# Exploring a minibinder against a Vibrio lamin tail domain-containing protein

The starting design is a 63-residue minibinder that rests two helices against a lamin tail domain-containing protein from an unclassified Vibrio. All structures and binding effects described here are computed, not measured, and may be mistaken.

Starting binder: QSPERRARHRLIARIQRRLARSLATLAANAGKKKTKESVKQERKDKKARALMLRVIGKLEAQD

Target, possibly one domain of the full protein: MDTLIKPSILALTIASALSANANAEIIISQYVEGGSYNKAVEIANTGDAAVTLTGYELAKSSNGGGTWGSKIDLSQVTLQAKQVFVLAHGDASDAIKAVADQTDKNVANFNGDVPLALLKDGEVHDMVGVMGGVAFGKDATLVRNGDALTPSATFQSSQWTTLAKDNIDGLGELNAAEPPAAFVCEVDGHAPT

In silico complex, binder last:
Amino acid sequence: MDTLIKPSILALTIASALSANANAEIIISQYVEGGSYNKAVEIANTGDAAVTLTGYELAKSSNGGGTWGSKIDLSQVTLQAKQVFVLAHGDASDAIKAVADQTDKNVANFNGDVPLALLKDGEVHDMVGVMGGVAFGKDATLVRNGDALTPSATFQSSQWTTLAKDNIDGLGELNAAEPPAAFVCEVDGHAPT
Amino acid sequence: QSPERRARHRLIARIQRRLARSLATLAANAGKKKTKESVKQERKDKKARALMLRVIGKLEAQD
Repeated sequence: MDTLIKPSILALTIASALSANANAEIIISQYVEGGSYNKAVEIANTGDAAVTLTGYELAKSSNGGGTWGSKIDLSQVTLQAKQVFVLAHGDASDAIKAVADQTDKNVANFNGDVPLALLKDGEVHDMVGVMGGVAFGKDATLVRNGDALTPSATFQSSQWTTLAKDNIDGLGELNAAEPPAAFVCEVDGHAPT
Repeated sequence: QSPERRARHRLIARIQRRLARSLATLAANAGKKKTKESVKQERKDKKARALMLRVIGKLEAQD
């Protein structure tokens, strides 16, 4: 006779644990604060499975004072493994817009002193920059380090590499910008394991 | 080969991959029923493809 629930419950439990880890793989991977309107933000799926960004928003701080103002709803975006989503200012250069998935003049409009966050169900999932008017990203391109691809609700500048203003060499693909020195083919800065 | 030329070629390649994805979407949607939303989205995608081709052309001309 059918003991139909027990095998299904076990399989569901395993799947639920794996599903919880999938949400940890969505991050902000690049922040471009270039000249004029050359502003862009890149979001990446660092994992090996497609993720639909249900419940995700990209938010810009209203004024650096602890609240979130302008937001882009990402709920309909599906990112394949290692795929990125690029939001750019609508008046950004043609080169930036050629690698952008969407334009927006509110969220992708910043001057390096108001943070942006990925919100998941209204909670900060990953963050670039700090509140309080600090010029964390002025005249710079910030690229998430290849050994720091885990979401962090608190901005840590050590997780990012600062590139020159207007440098978009890595925009539009995950891990396209490499450290200028030696290339390392492992995670966390250790030799391959 | 200069660092600037390598960066230009990497950008061309990224744009080409994005163009290929957009064309694959267009092909996958061939024969599907059009909606007001799908027509609006294809208009945006067509403009994006035109921009990609223009930028690729400008970058290639620098070689």

From the binder's first helix, R14, R17 and R18 reach toward a target loop spanning I168 to E173. R18 also meets the target's V99 and D101, and the binder's I15 rests on A98. From the second helix, L51 and V55 lie against a short target helix that includes D94, K97 and A98.

Every swap is made in the binder. Each variant is compared with the baseline, the best design so far, which at first is the starting design.

## R14E + R18Q + R54E

R14 hydrogen-bonds to the target backbone at I168, D169 and L171 and lies along G170, G172 and E173. R18 bonds to the backbone of V99 and G172 and forms a salt bridge with D101. R54 has no lasting contact.

The variant is predicted to bind far worse, and it finds no reliable position on the target. Replacing positive charges with neutral or negative ones probably suits this acidic surface poorly, though the swaps cannot be judged separately.

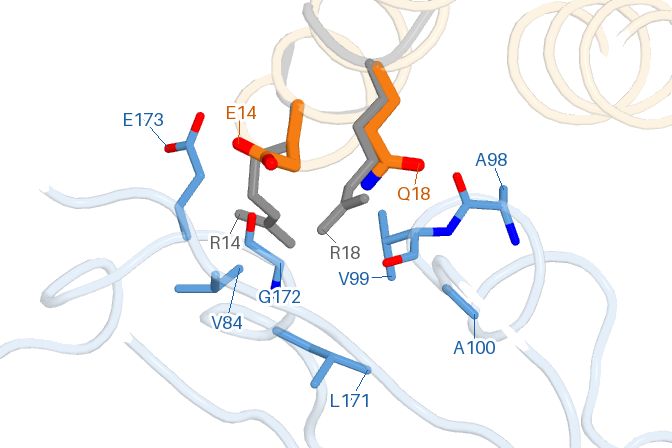
R18Q and R14E overlaid on the baseline pose near target V99, L171, G172 and E173, with old side chains gray, new ones orange and target residues blue. Only one of the repeated predictions is pictured each time, with dashes for its possible hydrogen bonds; the description keeps to bonds found in a majority of the models.

## R6Q

R6, early in the first helix, makes no consistent contact with the target. Predicted binding is about the same with glutamine, which also stays free of the target. The charge here appears dispensable, and the baseline is kept.

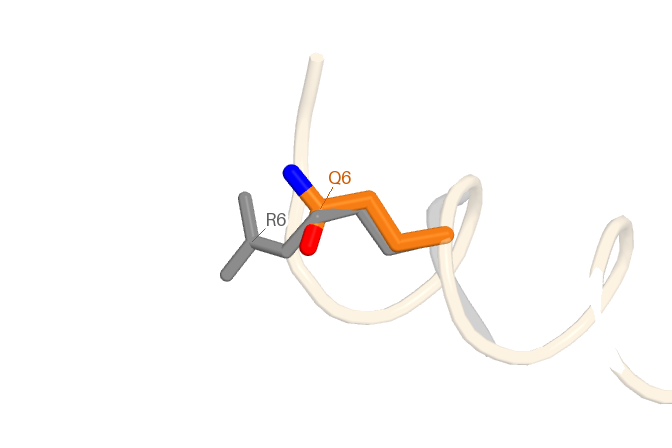
R6Q, with no target residue near enough to be drawn.

## R14F + R18H + L51F

Rings replace R14 and R18, both bonded to the target backbone, and L51, which leans on target D94 and K97.

Together these swaps are predicted to weaken binding greatly, leaving the binder's placement uncertain. Phenylalanine has no side-chain hydrogen-bond donor, and histidine is shorter than arginine and usually uncharged. Lost polar contacts are a plausible cause, but the bulk at position 51 could also contribute.

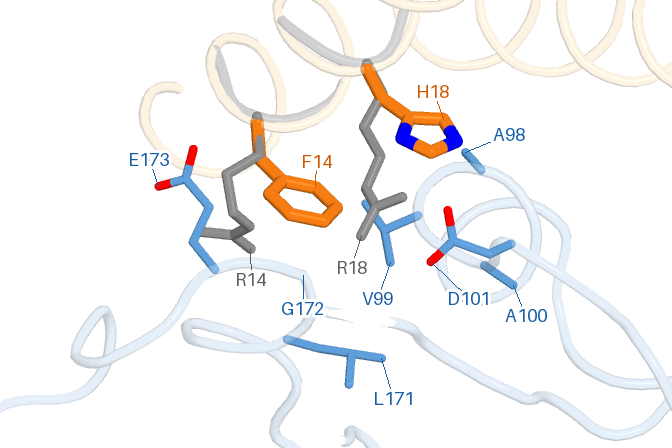
R14F and R18H overlaid on the baseline pose, beside target V99, D101, L171, G172 and E173.

## L11V + R17K + R18E

L11 grazes target A95 and V99, R17 pairs with E173, and R18 links V99, D101 and G172.

This combination is predicted to bind much worse, and no dependable binding arrangement emerges. The first two swaps are chemically mild, while R18E would put a negative charge beside D101. That makes it the natural suspect, although this variant does not isolate it.

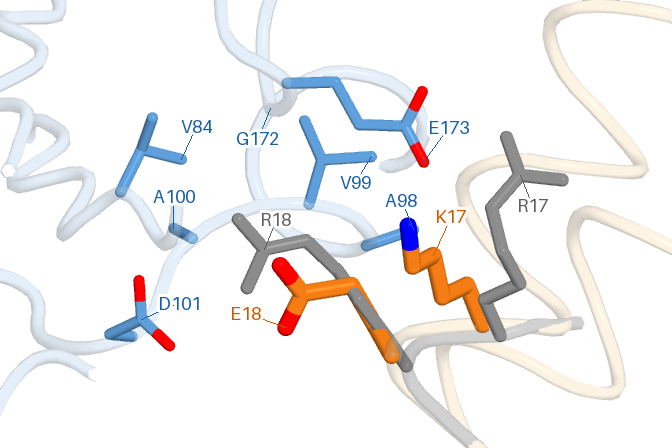
R18E and R17K overlaid on the baseline pose, near target V99, D101, G172 and E173.

## A7R + L11A + R17H

A7 brushes target D169, L11 sits at the edge of A95 and V99, and R17 forms a salt bridge with E173.

The set is predicted to weaken binding. R7 gains a salt bridge with D169, but A11 loses touch with the target and H17 only just reaches E173. The new charge pair seems insufficient to offset the losses, whose separate costs are unknown.

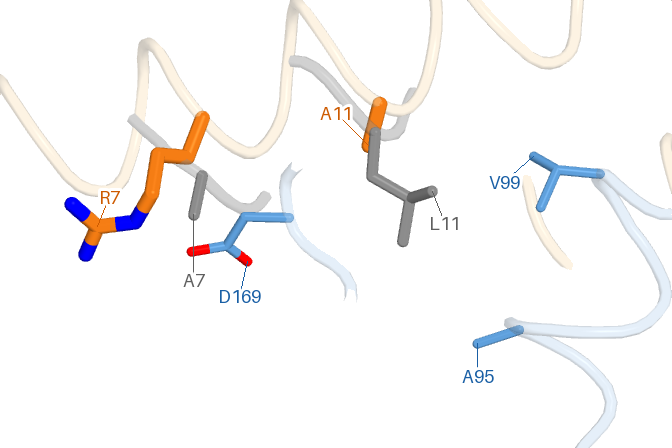
A7R and L11A with target A95, V99 and D169.

## R54K

R54, on the second helix, has no persistent partner on the target. Lysine leaves predicted binding essentially unchanged, so the baseline stands.

K54 does form a salt bridge with target D94, and the binder's A7 settles against D169. An exposed salt bridge may be worth little because water already satisfies both charges.

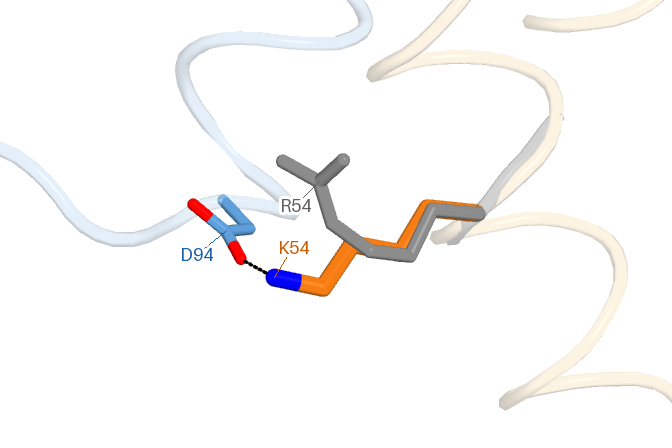
R54K beside target D94.

## R14M

R14 lies along the target loop, donating hydrogen bonds to the backbone of I168, D169 and L171. Methionine alone is predicted to weaken binding sharply.

M14 still fits against V99 and the stretch from G170 to E173, but the hydrogen bonds are gone. Filling the space is apparently not enough: the loop's carbonyl oxygens seem to need the donors and positive charge of arginine's guanidinium group.

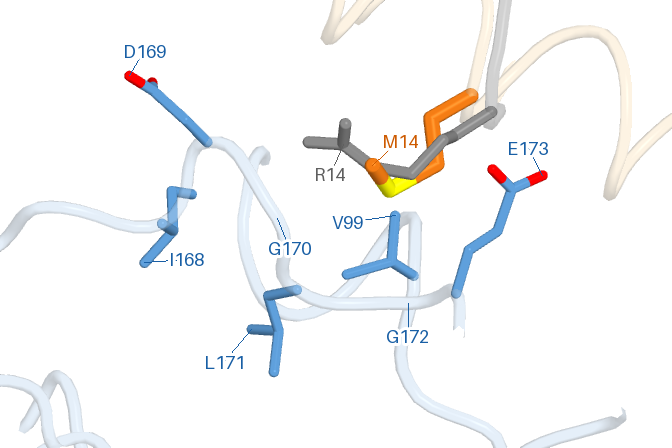
R14M with target V99 and the loop from I168 to E173.

## I15L

I15 rests on target A98. Its isomer leucine is predicted to bind worse.

L15 touches both A98 and V99, and the binder's L51 now reaches A98 too, so lost contacts cannot explain the result. Isoleucine branches closer to the backbone, and that shape may seat the helix better.

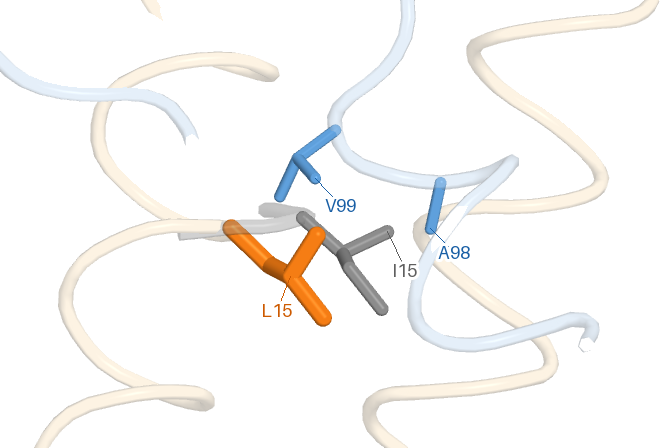
I15L against target A98 and V99.

## L51N

L51 places a nonpolar side chain against the target's charged D94 and K97. Asparagine is predicted to strengthen binding, and this variant becomes the baseline.

N51 stays against D94 and hydrogen-bonds to its backbone, giving up the K97 contact. Elsewhere on the binder, M52 meets A98, R14 gains a salt bridge with E173, and R54 gains one with D94. A small amide probably suits this polar spot better than leucine, and it may let both helices settle more favorably.

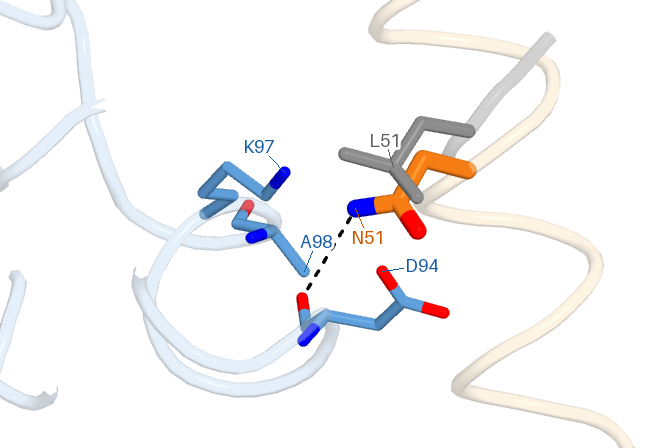
L51N with target D94, K97 and A98.

## V55A

In the new baseline, V55 sits against target D94, A95 and A98. Trimming it to alanine makes little difference to predicted binding, and valine is retained.

A55 only skims D94 and A98. The binder's N51 loses its hydrogen bond, and R14 loses its G170 contact and E173 salt bridge. Meanwhile R14 bonds to the I168 backbone, and binder R21 and E37 meet target Q83 and Q76, respectively. These gains and losses may roughly cancel.

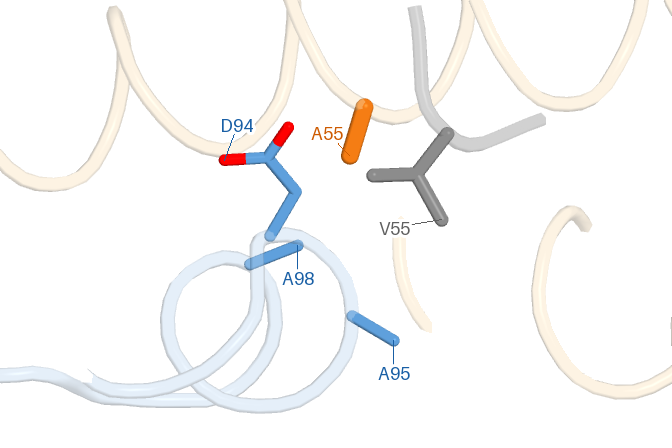
V55A beside target D94, A95 and A98.

## R14F + R21Q + V55A

R14 bonds to the backbone of target D169 and L171 and pairs with E173. R21 lightly contacts Q83, and V55 lies on the short target helix.

The variant is predicted to bind far worse, with no trustworthy placement. Since V55A was tolerated alone and R14M was not, losing the polar contacts of R14 is the likeliest cause. R21Q has not been tested separately.

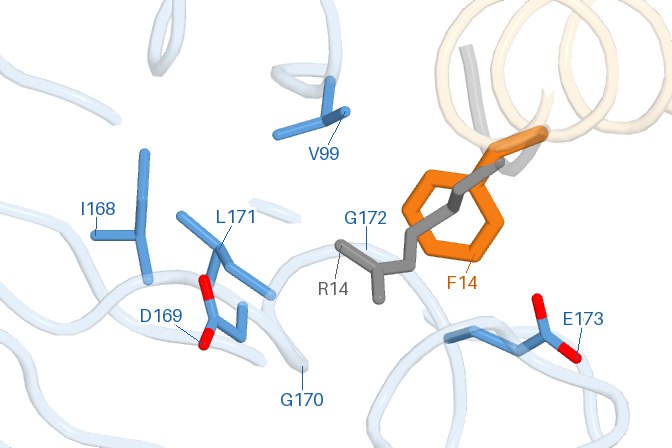
R14F with target V99 and residues I168 to E173.

## R6Q + A28E + E60R

In this baseline R6 forms a salt bridge with target E178. Neither A28 on the first helix nor E60 on the second has a regular target contact.

The three swaps are predicted to strengthen binding, and all are carried into the next baseline. None of the new side chains holds a contact with the target, so the interface does not explain the gain. Changes in helix stability or charge distribution are possible. R6Q was neutral in the starting design, but no single swap can be credited here.

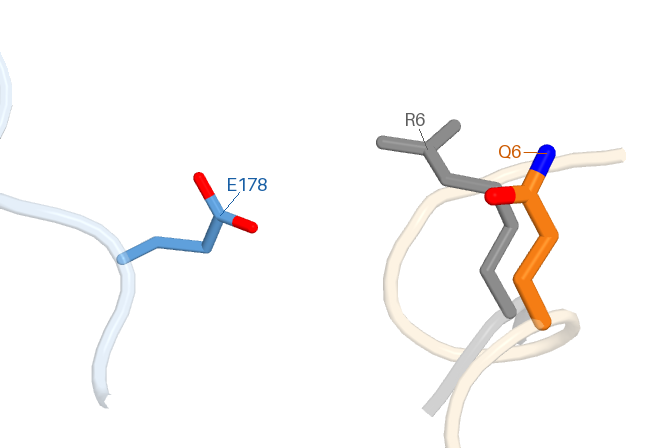
R6Q and target E178.

## R18S

R18 spans the site, bonding to the backbone of target V99 and G172 and pairing with D101. With serine, the binder is predicted to bind much worse.

S18 makes only glancing contact with A98 and V99. Although it can form hydrogen bonds, serine is probably too short to reach the old partners, and it has no charge to offer D101.

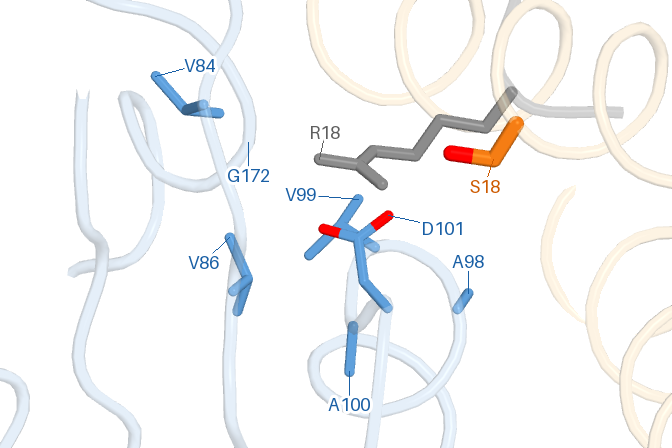
R18S among target residues including A98, V99, D101 and G172.

## L11V

L11 lies at the margin of the interface, just touching target V99. Valine is predicted to bind about equally well, so leucine stays.

V11 rests against D169 instead. This position seems able to accept a smaller nonpolar side chain with a different neighbor.

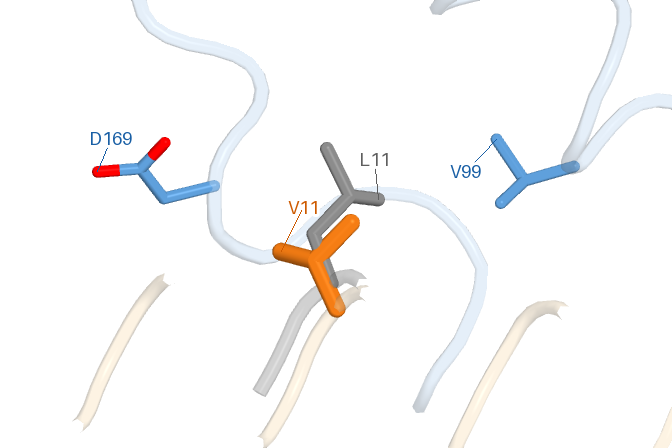
L11V with target V99 and D169.

## L11N

The same leucine, with its faint V99 contact, now becomes asparagine. This swap is predicted to weaken binding severely.

N11 grazes V99 much as leucine did, so the contacts offer no explanation. Given that valine is tolerated, the position may need nonpolar character, perhaps to shelter nearby hydrogen bonds or support the binder's fold. The swap that helped at position 51 does not transfer to this setting.

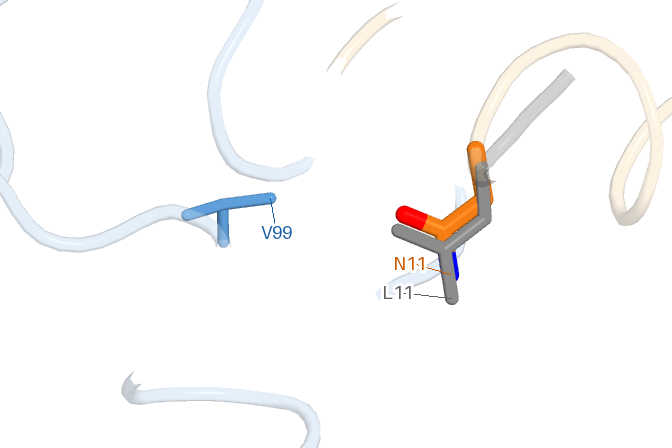
L11N beside target V99.

## A7K + R14Y + R18V

A7 sits against target D169, while R14 and R18 supply backbone hydrogen bonds and salt bridges to E173 and D101, respectively.

Far worse binding is predicted, and the binder moves to a different part of the target. There K7 meets Q156, V18 touches A135, and Y14 bonds to the F136 backbone while lying against F136, F155 and S157. These contacts probably reflect a poor fallback once both arginines are gone.

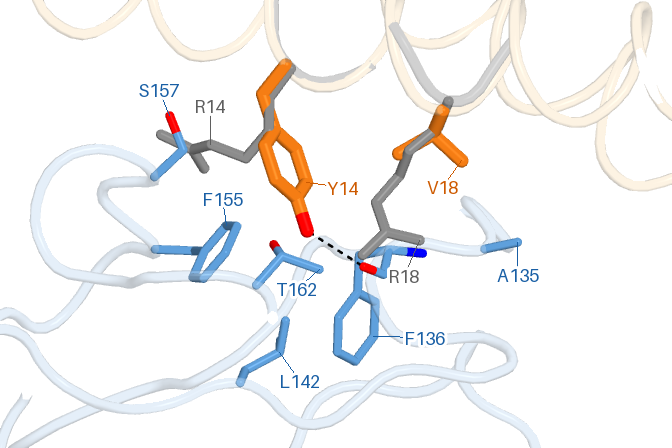
R14Y and R18V, with the baseline binder overlaid on the variant's pose, near target A135, F136, F155 and S157.

## R14E

This swap reverses the charge of R14, which bonds to the target's D169 and L171 backbone and pairs with E173. The variant is predicted to bind far worse and has no well-defined place on the target.

Glutamate cannot donate those hydrogen bonds and would be expected to repel D169 and E173. As with methionine, the likely problem includes losing arginine's polar tip.

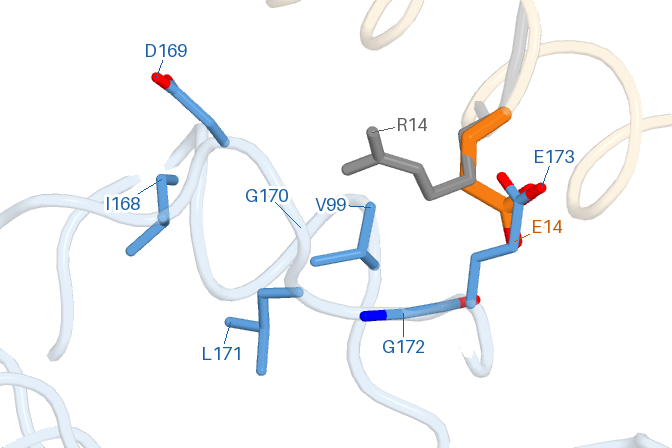
R14E overlaid on the baseline pose, with target V99 and I168 to E173.

## R18Y

Tyrosine replaces R18, the partner of target V99, D101 and G172. It is predicted to weaken binding greatly.

Y18 keeps the V99 contact and backbone hydrogen bond, but loses the links to G172 and D101. The binder's R14 also loses its salt bridge with E173. Together with serine, this suggests that the position needs reach, several donors and positive charge at once.

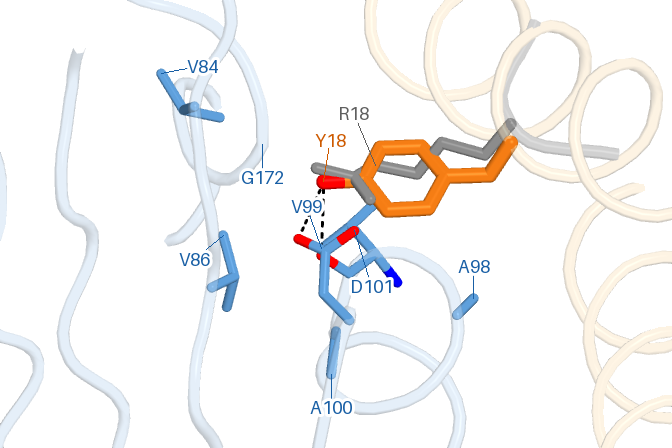
R18Y among target residues including V99, D101 and G172.

## The final design

The best design overall is R6Q + A28E + L51N + E60R. It is predicted to bind far better than the starting design, with a confidently modelled interface.

Final binder: QSPERQARHRLIARIQRRLARSLATLAENAGKKKTKESVKQERKDKKARANMLRVIGKLRAQD

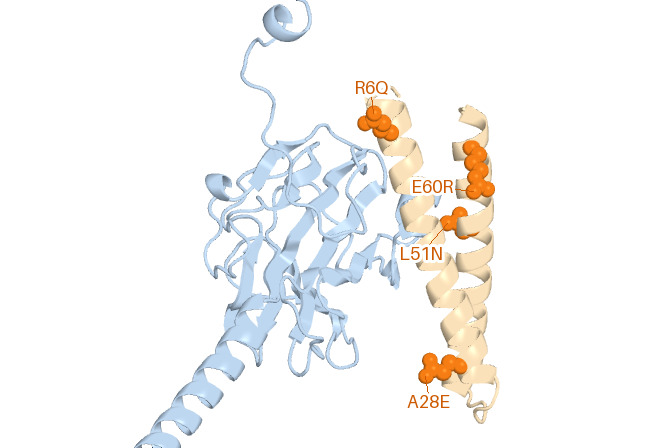
The whole final complex, with the target pale blue, the binder pale orange and side chains that differ from the start as orange spheres.

## What this target wants from a binder

The predictions favor arginine at binder positions 14 and 18 above all. R14 engages the backbone of the target's D169 and L171 and the charge of E173, while R18 ties together V99, G172 and D101. Every variant that replaces either is predicted to bind far worse. R17 also pairs with E173, though its importance is never tested alone.

Around this core, the predictions favor isoleucine over leucine at binder position 15, against target A98, and leucine or valine at position 11. On the second helix, they prefer asparagine to leucine at position 51, where it bonds to the target's D94 backbone. Binder M52 and V55 add nonpolar contact with A98, and position 55 tolerates alanine. Q6, E28 and R60 are favored as a group, for reasons the contacts do not reveal.

The changes to avoid, on these predictions, are acidic, aromatic or other uncharged replacements for R14 and R18, and asparagine at position 11. Extra contacts or salt bridges alone are an unreliable guide to better predicted binding.